The target was 2,4-dihydroxyhept-2-ene-1,7-dioic acid aldolase from Halotalea alkalilenta.

Target sequence: MPVSHALTSTTNPELVINKLKRHWAHKENLTLSEHTDGLLIQFSRGRCLLTTQGNTLVAQLDSDDEAAHGHLETVMKEHLERFSPRDETLVLEWRRG

Starting binder sequence: SPKSLEDQLYDAINANNRDAAMDVIAEMERRGELRENMDALEVFMYKYGGIDAEALEAQGYSREAVEDIIEEKIRELLRRRQ

This is the structural model for those sequences.
Amino acid sequence: MPVSHALTSTTNPELVINKLKRHWAHKENLTLSEHTDGLLIQFSRGRCLLTTQGNTLVAQLDSDDEAAHGHLETVMKEHLERFSPRDETLVLEWRRG
Amino acid sequence: SPKSLEDQLYDAINANNRDAAMDVIAEMERRGELRENMDALEVFMYKYGGIDAEALEAQGYSREAVEDIIEEKIRELLRRRQ
Repeated sequence: MPVSHALTSTTNPELVINKLKRHWAHKENLTLSEHTDGLLIQFSRGRCLLTTQGNTLVAQLDSDDEAAHGHLETVMKEHLERFSPRDETLVLEWRRG
Repeated sequence: SPKSLEDQLYDAINANNRDAAMDVIAEMERRGELRENMDALEVFMYKYGGIDAEALEAQGYSREAVEDIIEEKIRELLRRRQ
């Protein structure tokens, strides 16, 4: 059961999370659960918890197997980097554990 | 301040109001702002346009190709409304 995390600096982590929430709100192949301090995304073969800590976007990803994990790491990296605040370049680097 | 076109499009989509969404999209097109509103346009296309942008990317389409496909479909939908 592979697990990864990422801590990414951004001036507006709430904006990144809200853009993703709006973008995926109608997707039929995942479920979004709002938390007071974040967003839980449930995929068919994994789940990602996004939270904010000041100017840090905290991502935790766990998956059913290694193939699913590699795919979900790519999906989450691409989407979170796409939704960076204006004039920022958000770089998300996954770390195992 | 006034709601952005992006916010208006999301609101129309969330209210299940396709006609209101199309009115906002027509204004985006009139202003030449389709490309800068692709995040919300992809949601519209998933729900109403028969285009799943993320599935296309998974098949190997570039972001540019996906945006080209969406713009072409938007212009088709707008032509049909006239």

All structures and binding outcomes below were predicted computationally, not measured.

## Mutant 1: N14D

N14D, in the binder's first helix, outperformed the starting sequence in silico. Asn14 had hydrogen-bonded to target His26. Asp14 kept that bond and added a salt bridge to target Arg22, as did binder Asp11, although binder Glu54 lost its hydrogen bond to target His23. Extra negative charge beside the arginine probably helped, and this mutant became the parent sequence.

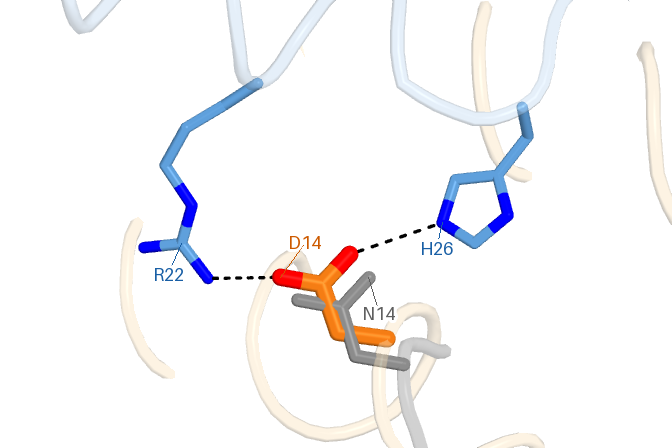
N14D with target Arg22 and His26, showing the old side chain in gray, the new one in orange and target residues in blue. Here and below, any dashes link polar atoms that lie close in one sampled model; some don't hold up in repeat predictions, and the text doesn't count them.

## Mutant 2: E42W

With E42W in helix 3, the binder underperformed the parent sequence by a wide margin in silico. Glu42 had rested against target His23 and formed a salt bridge with target Arg82. Tryptophan touched both residues but could not pair charges, and its bulk apparently made a poor substitute.

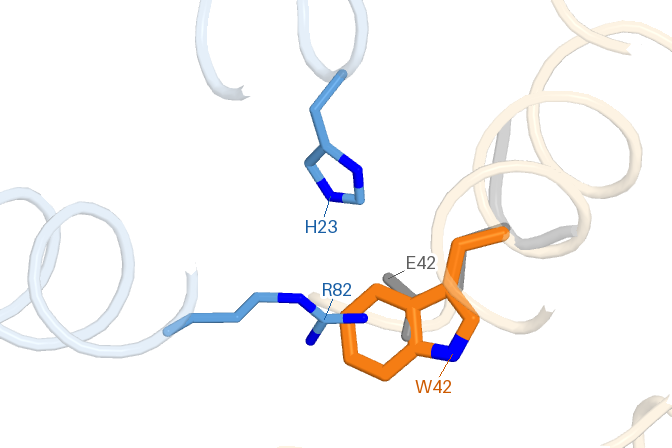
E42W with target His23 and Arg82.

## Mutant 3: Y10F and Y48F

Y10F and Y48F together underperformed in silico. Each removed a tyrosine hydroxyl. Phe10 lay against target Arg22 as Tyr10 had, and binder position 48, in helix 3, had no lasting target contact in either form. Binder Asp39 lost a backbone hydrogen bond to target His23, but neither swap could be singled out as the cause.

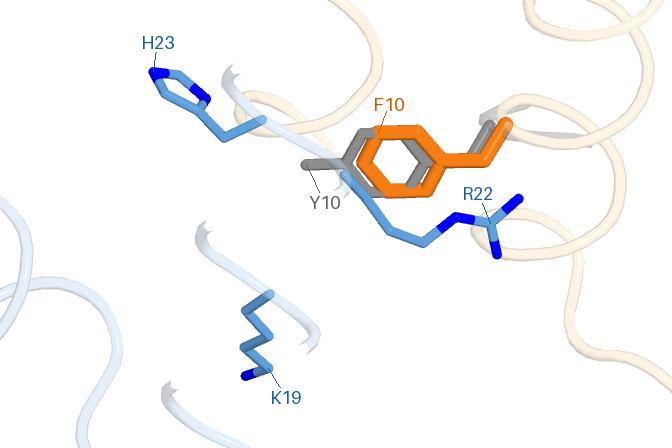
Y10F with target Lys19, Arg22 and His23.

## Mutant 4: Y10Q

Y10Q severely underperformed the parent sequence in silico. Tyr10 had offered target Arg22 an aromatic face, and with glutamine there the binder could no longer be placed reliably. A flat ring probably suited the arginine's guanidinium group better than a flexible amide did.

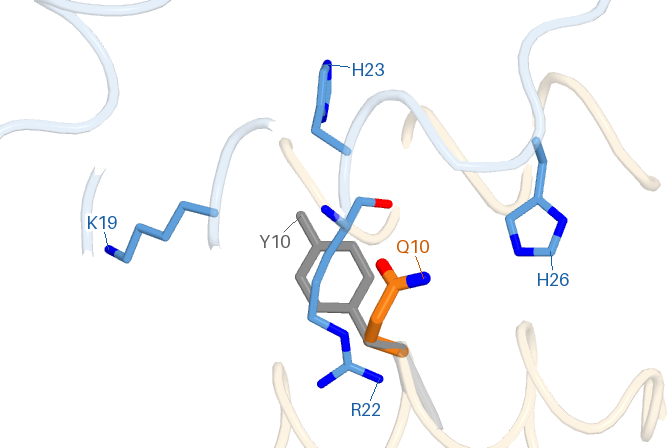
Y10Q, overlaid on the parent's pose, with target Lys19, Arg22, His23 and His26.

## Mutant 5: Y46R

The helix 3 swap Y46R also underperformed heavily in silico. Tyr46 had lain across target His26 and Lys27 and hydrogen-bonded to the backbone of target Glu28. Arginine touched only Lys27, bringing like charges together, and binder Asp52 lost its salt bridge to that lysine. Repulsion likely compounded the loss of the ring's contacts.

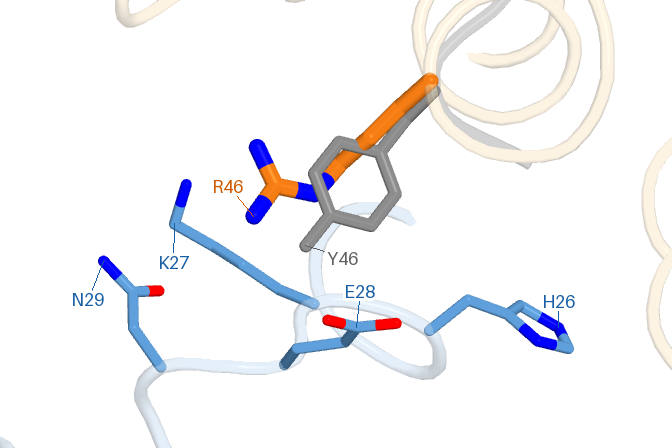
Y46R with target His26, Lys27, Glu28 and Asn29.

## Mutant 6: D14S and D39V

Combining D14S in helix 1 with D39V in helix 3 gave a mutant that greatly underperformed in silico. Asp14 had engaged target Arg22 and His26, while Asp39 had paired with target Arg82 and contacted His23 and Phe83. The mutant had no dependable binding pose. Removing acids that faced arginines was a plausible cause, though the swaps were not tested separately.

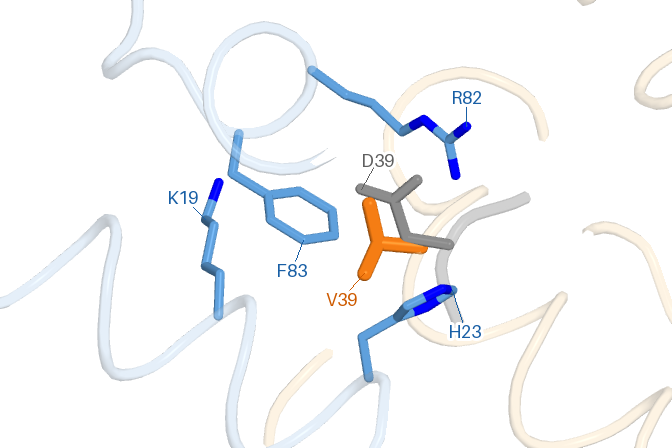
D39V with target Lys19, His23, Arg82 and Phe83.

## Mutant 7: E42D

In silico, E42D underperformed the parent sequence. The shorter acid retained the salt bridge to target Arg82 and the contact with target His23, and binder Glu54 gained packing against target Lys27. These contacts did not explain the decline. Glutamate's longer reach, or its greater tendency to form helices, may have mattered.

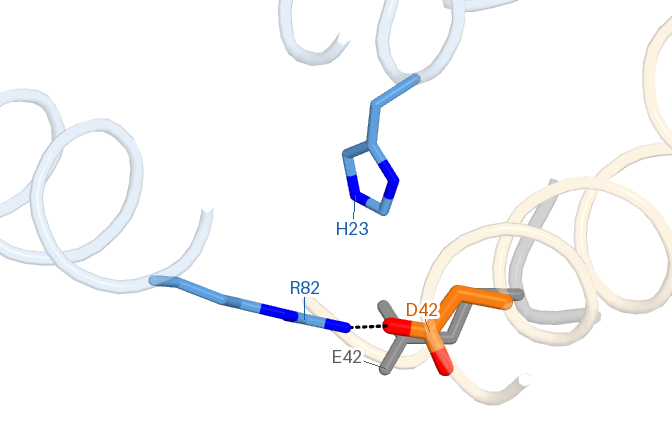
E42D with target His23 and Arg82.

## Mutant 8: Y10F and Y46Q

The mutant carrying Y10F and Y46Q underperformed sharply in silico. Phe10 stayed against target Arg22, but Gln46 touched only target Lys27, giving up tyrosine's contacts with His26 and Glu28. Binder Asp39 lost its contacts with target His23 and Phe83, while binder Glu54 regained its hydrogen bond to His23. The combined losses along helix 3 may have been too much for this parent.

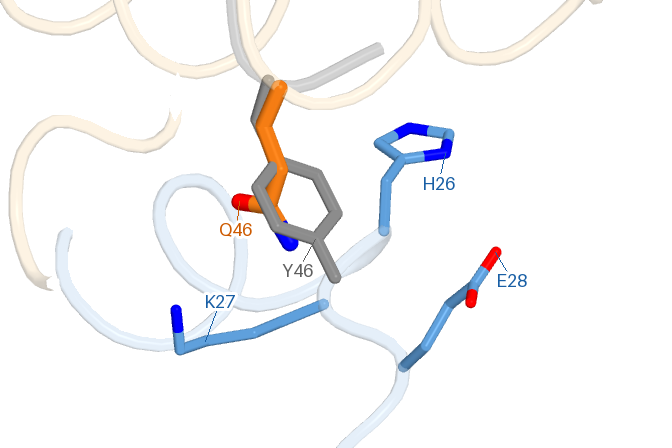
Y46Q with target His26, Lys27 and Glu28.

## Mutant 9: D7P and D11Y

D7P with D11Y, both in helix 1, underperformed drastically in silico. Each aspartate had formed a salt bridge with target Arg22, and the mutant could not be positioned with any certainty. The lost charge could have been responsible, as could distortion of the helix by proline.

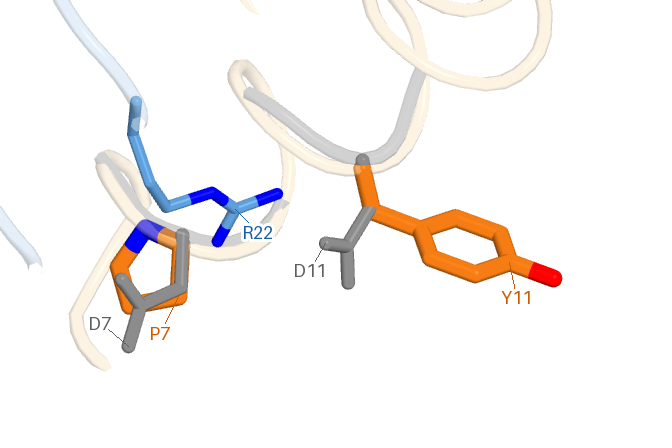
D7P and D11Y, overlaid on the parent's pose, with target Arg22.

## Mutant 10: Y10F and E54D

Y10F paired with E54D outperformed the parent sequence in silico. Phe10 preserved the packing on target Arg22. In helix 4, Asp54 kept glutamate's hydrogen bonds to target Trp24 and His79 and its salt bridge to Lys27, while adding a hydrogen bond and packing with His23. The gain came even though binder Asp11 and Asp14 lost their salt bridges to Arg22, and binder Asp39 its backbone bond to His23.

The shorter acid may have fitted this polar site more snugly, but E54D was never tested alone. Both swaps were carried into the new parent sequence.

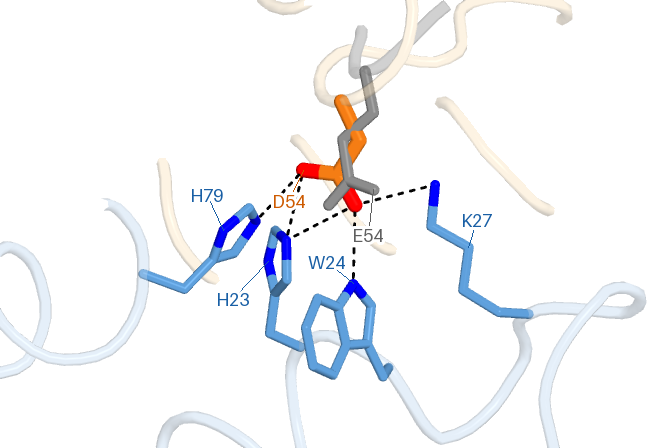
E54D with target His23, Trp24, Lys27 and His79.

## Mutant 11: N17D

N17D performed about as well as the parent sequence in silico. This binder loop position made no persistent target contact as either asparagine or aspartate, so the added charge seemingly had nothing to pair with. The swap was not kept.

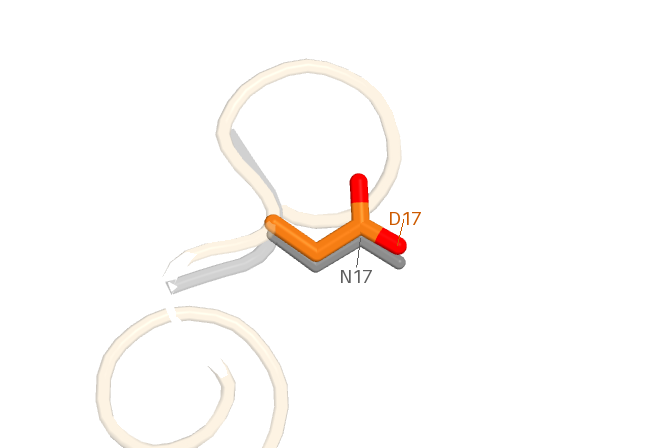
N17D, with no target residue near enough to be drawn.

## Mutant 12: D39I and Y46H

Together, D39I and Y46H underperformed in silico. Ile39 traded the salt bridge with target Arg82 for packing on His23 and Phe83. His46 hydrogen-bonded to target Glu28 but lacked tyrosine's packing on His26 and Lys27. Binder Asp54 also lost hold of target His23. Binder Asp11 and Asp14 recovered their salt bridges to target Arg22, which evidently did not offset the losses.

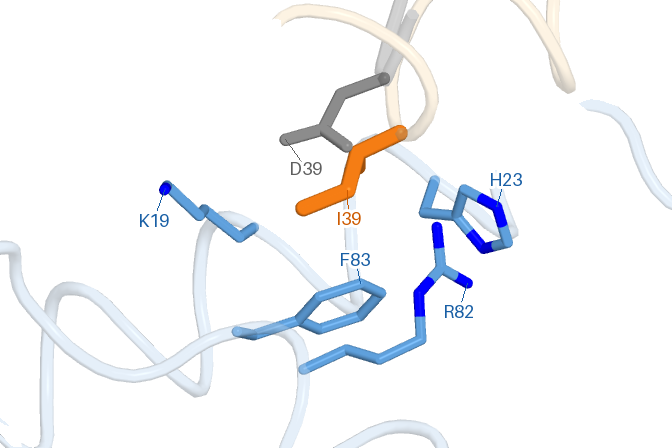
D39I with target Lys19, His23, Arg82 and Phe83.

## Mutant 13: Y46Q and Y48F

Y46Q with Y48F roughly matched the parent sequence in silico and was not adopted. Gln46 again kept only the contact with target Lys27, and position 48 still made no stable contact. Target His26 lost its packing with binder Val43 but gained a hydrogen bond from binder Lys47, which may have compensated. Unlike in mutant 8, losing Tyr46 was tolerated here.

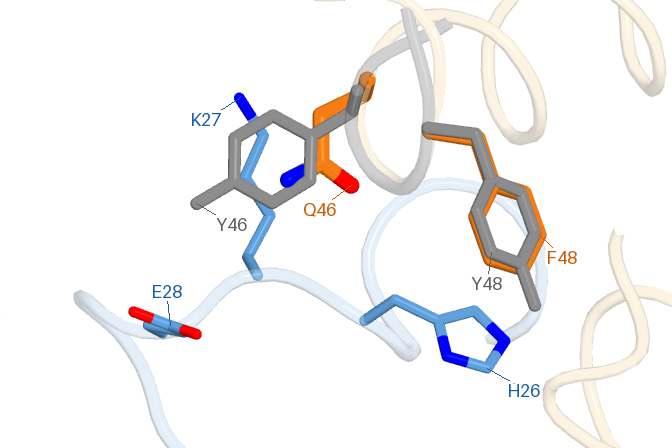
Y46Q and Y48F with target His26, Lys27 and Glu28.

## Mutant 14: V66T

V66T, in helix 5, substantially underperformed in silico. Neither side chain contacted the target consistently, yet the pose shifted. Binder Asp39 lost its salt bridge to target Arg82, Val43 its packing on target His26, and Tyr46 its bond to the target's Glu28 backbone. Replacing a methyl with a hydroxyl may have disturbed the binder's own helix packing.

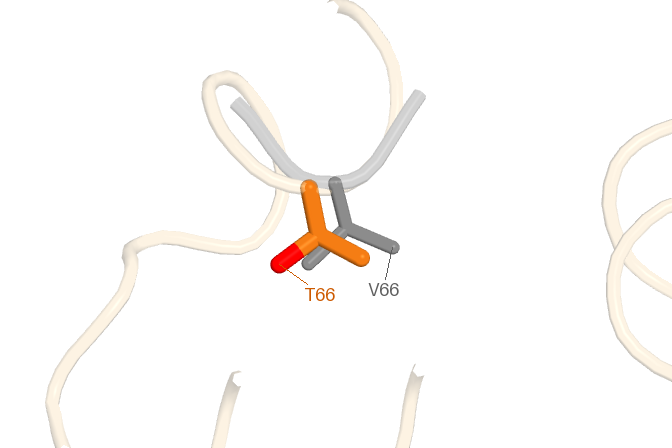
V66T, with no target residue near enough to be drawn.

## Mutant 15: Y46Q and D68N

A mutant with Y46Q and D68N came out about level with the parent sequence in silico and was not retained. Binder position 68, in helix 5, had no regular target contact before or after. Gln46 touched only target Lys27, and binder Lys47 again hydrogen-bonded to target His26, perhaps making up for the missing ring.

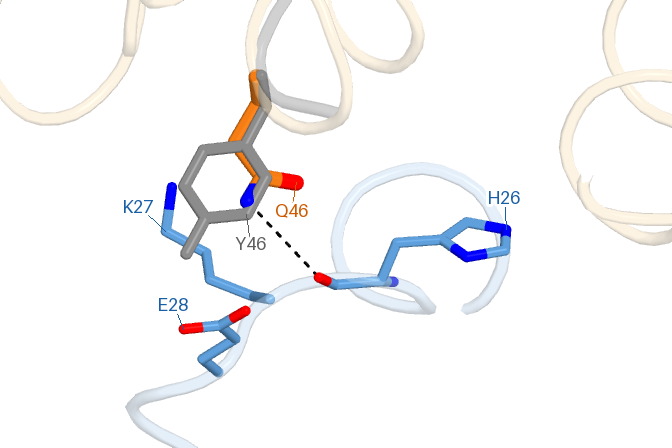
Y46Q with target His26, Lys27 and Glu28.

## Mutant 16: F10Y and E42M

F10Y plus E42M underperformed the parent sequence in silico. Either ring at position 10 lay against target Arg22, but Met42 made no sustained contact where glutamate had paired with target Arg82. Binder Asp39 also let go of Arg82, and Val43 of target His26, while binder Glu57 gained a salt bridge to Arg82. Losing Glu42 was the likelier cause, given the earlier swaps there, but it was not isolated.

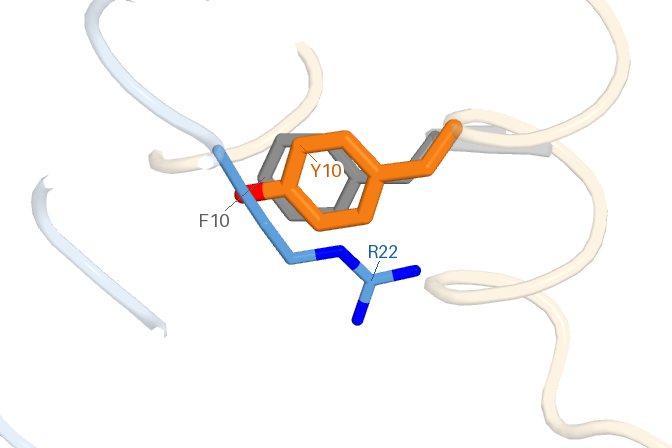
F10Y with target Arg22.

## Mutant 17: F10Q and M38D

The pairing of F10Q and M38D underperformed in silico. Gln10 still touched target Arg22, though without an aromatic face. In helix 3, Asp38 formed a salt bridge to target Arg82 where methionine had made no lasting contact. As in mutant 4, losing the ring may have been costly, although an effect of Asp38 could not be excluded.

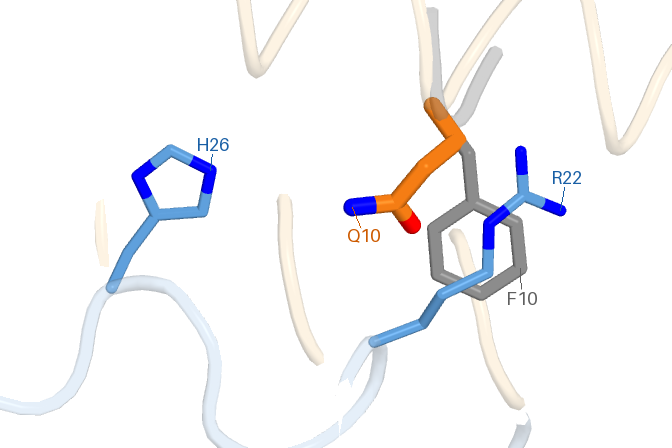
F10Q with target Arg22 and His26.

## The final design

The best design was mutant 10, carrying Y10F, N14D and E54D. It far outperformed the starting sequence in silico, and its interface was predicted with confidence.

Final sequence: SPKSLEDQLFDAIDANNRDAAMDVIAEMERRGELRENMDALEVFMYKYGGIDADALEAQGYSREAVEDIIEEKIRELLRRRQ

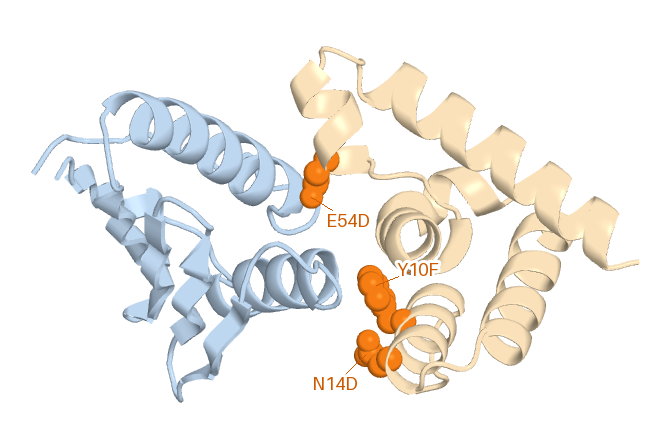
The final complex, with the target in pale blue, the binder in pale orange and side chains that differ from the start as orange spheres.

## What the predictions favored

The predictions favored a binder that met the target's basic, histidine-rich surface with well-placed acids. Asp7 paired with target Arg22, Asp39 and Glu42 with Arg82, and Asp52 with Lys27. Asp14 hydrogen-bonded to target His26, and Asp54 reached target His23, Trp24, Lys27 and His79. Length appeared to matter as well as charge, with glutamate preferred at position 42 and aspartate present at 54 in the best design.

Packing came from an aromatic ring at binder position 10 against target Arg22, from Ile13, Val43 and Lys47 around target His26, and from Tyr46 across His26 and Lys27. Glutamine could stand in at 46 on the final background, but brought no gain.

The predictions argued against positive charge beside target Lys27, and against stripping acids from around Arg22 and Arg82 or replacing the ring at position 10 with glutamine. They also favored keeping binder Val66, where even a small polar swap outside the interface displaced the modelled binder.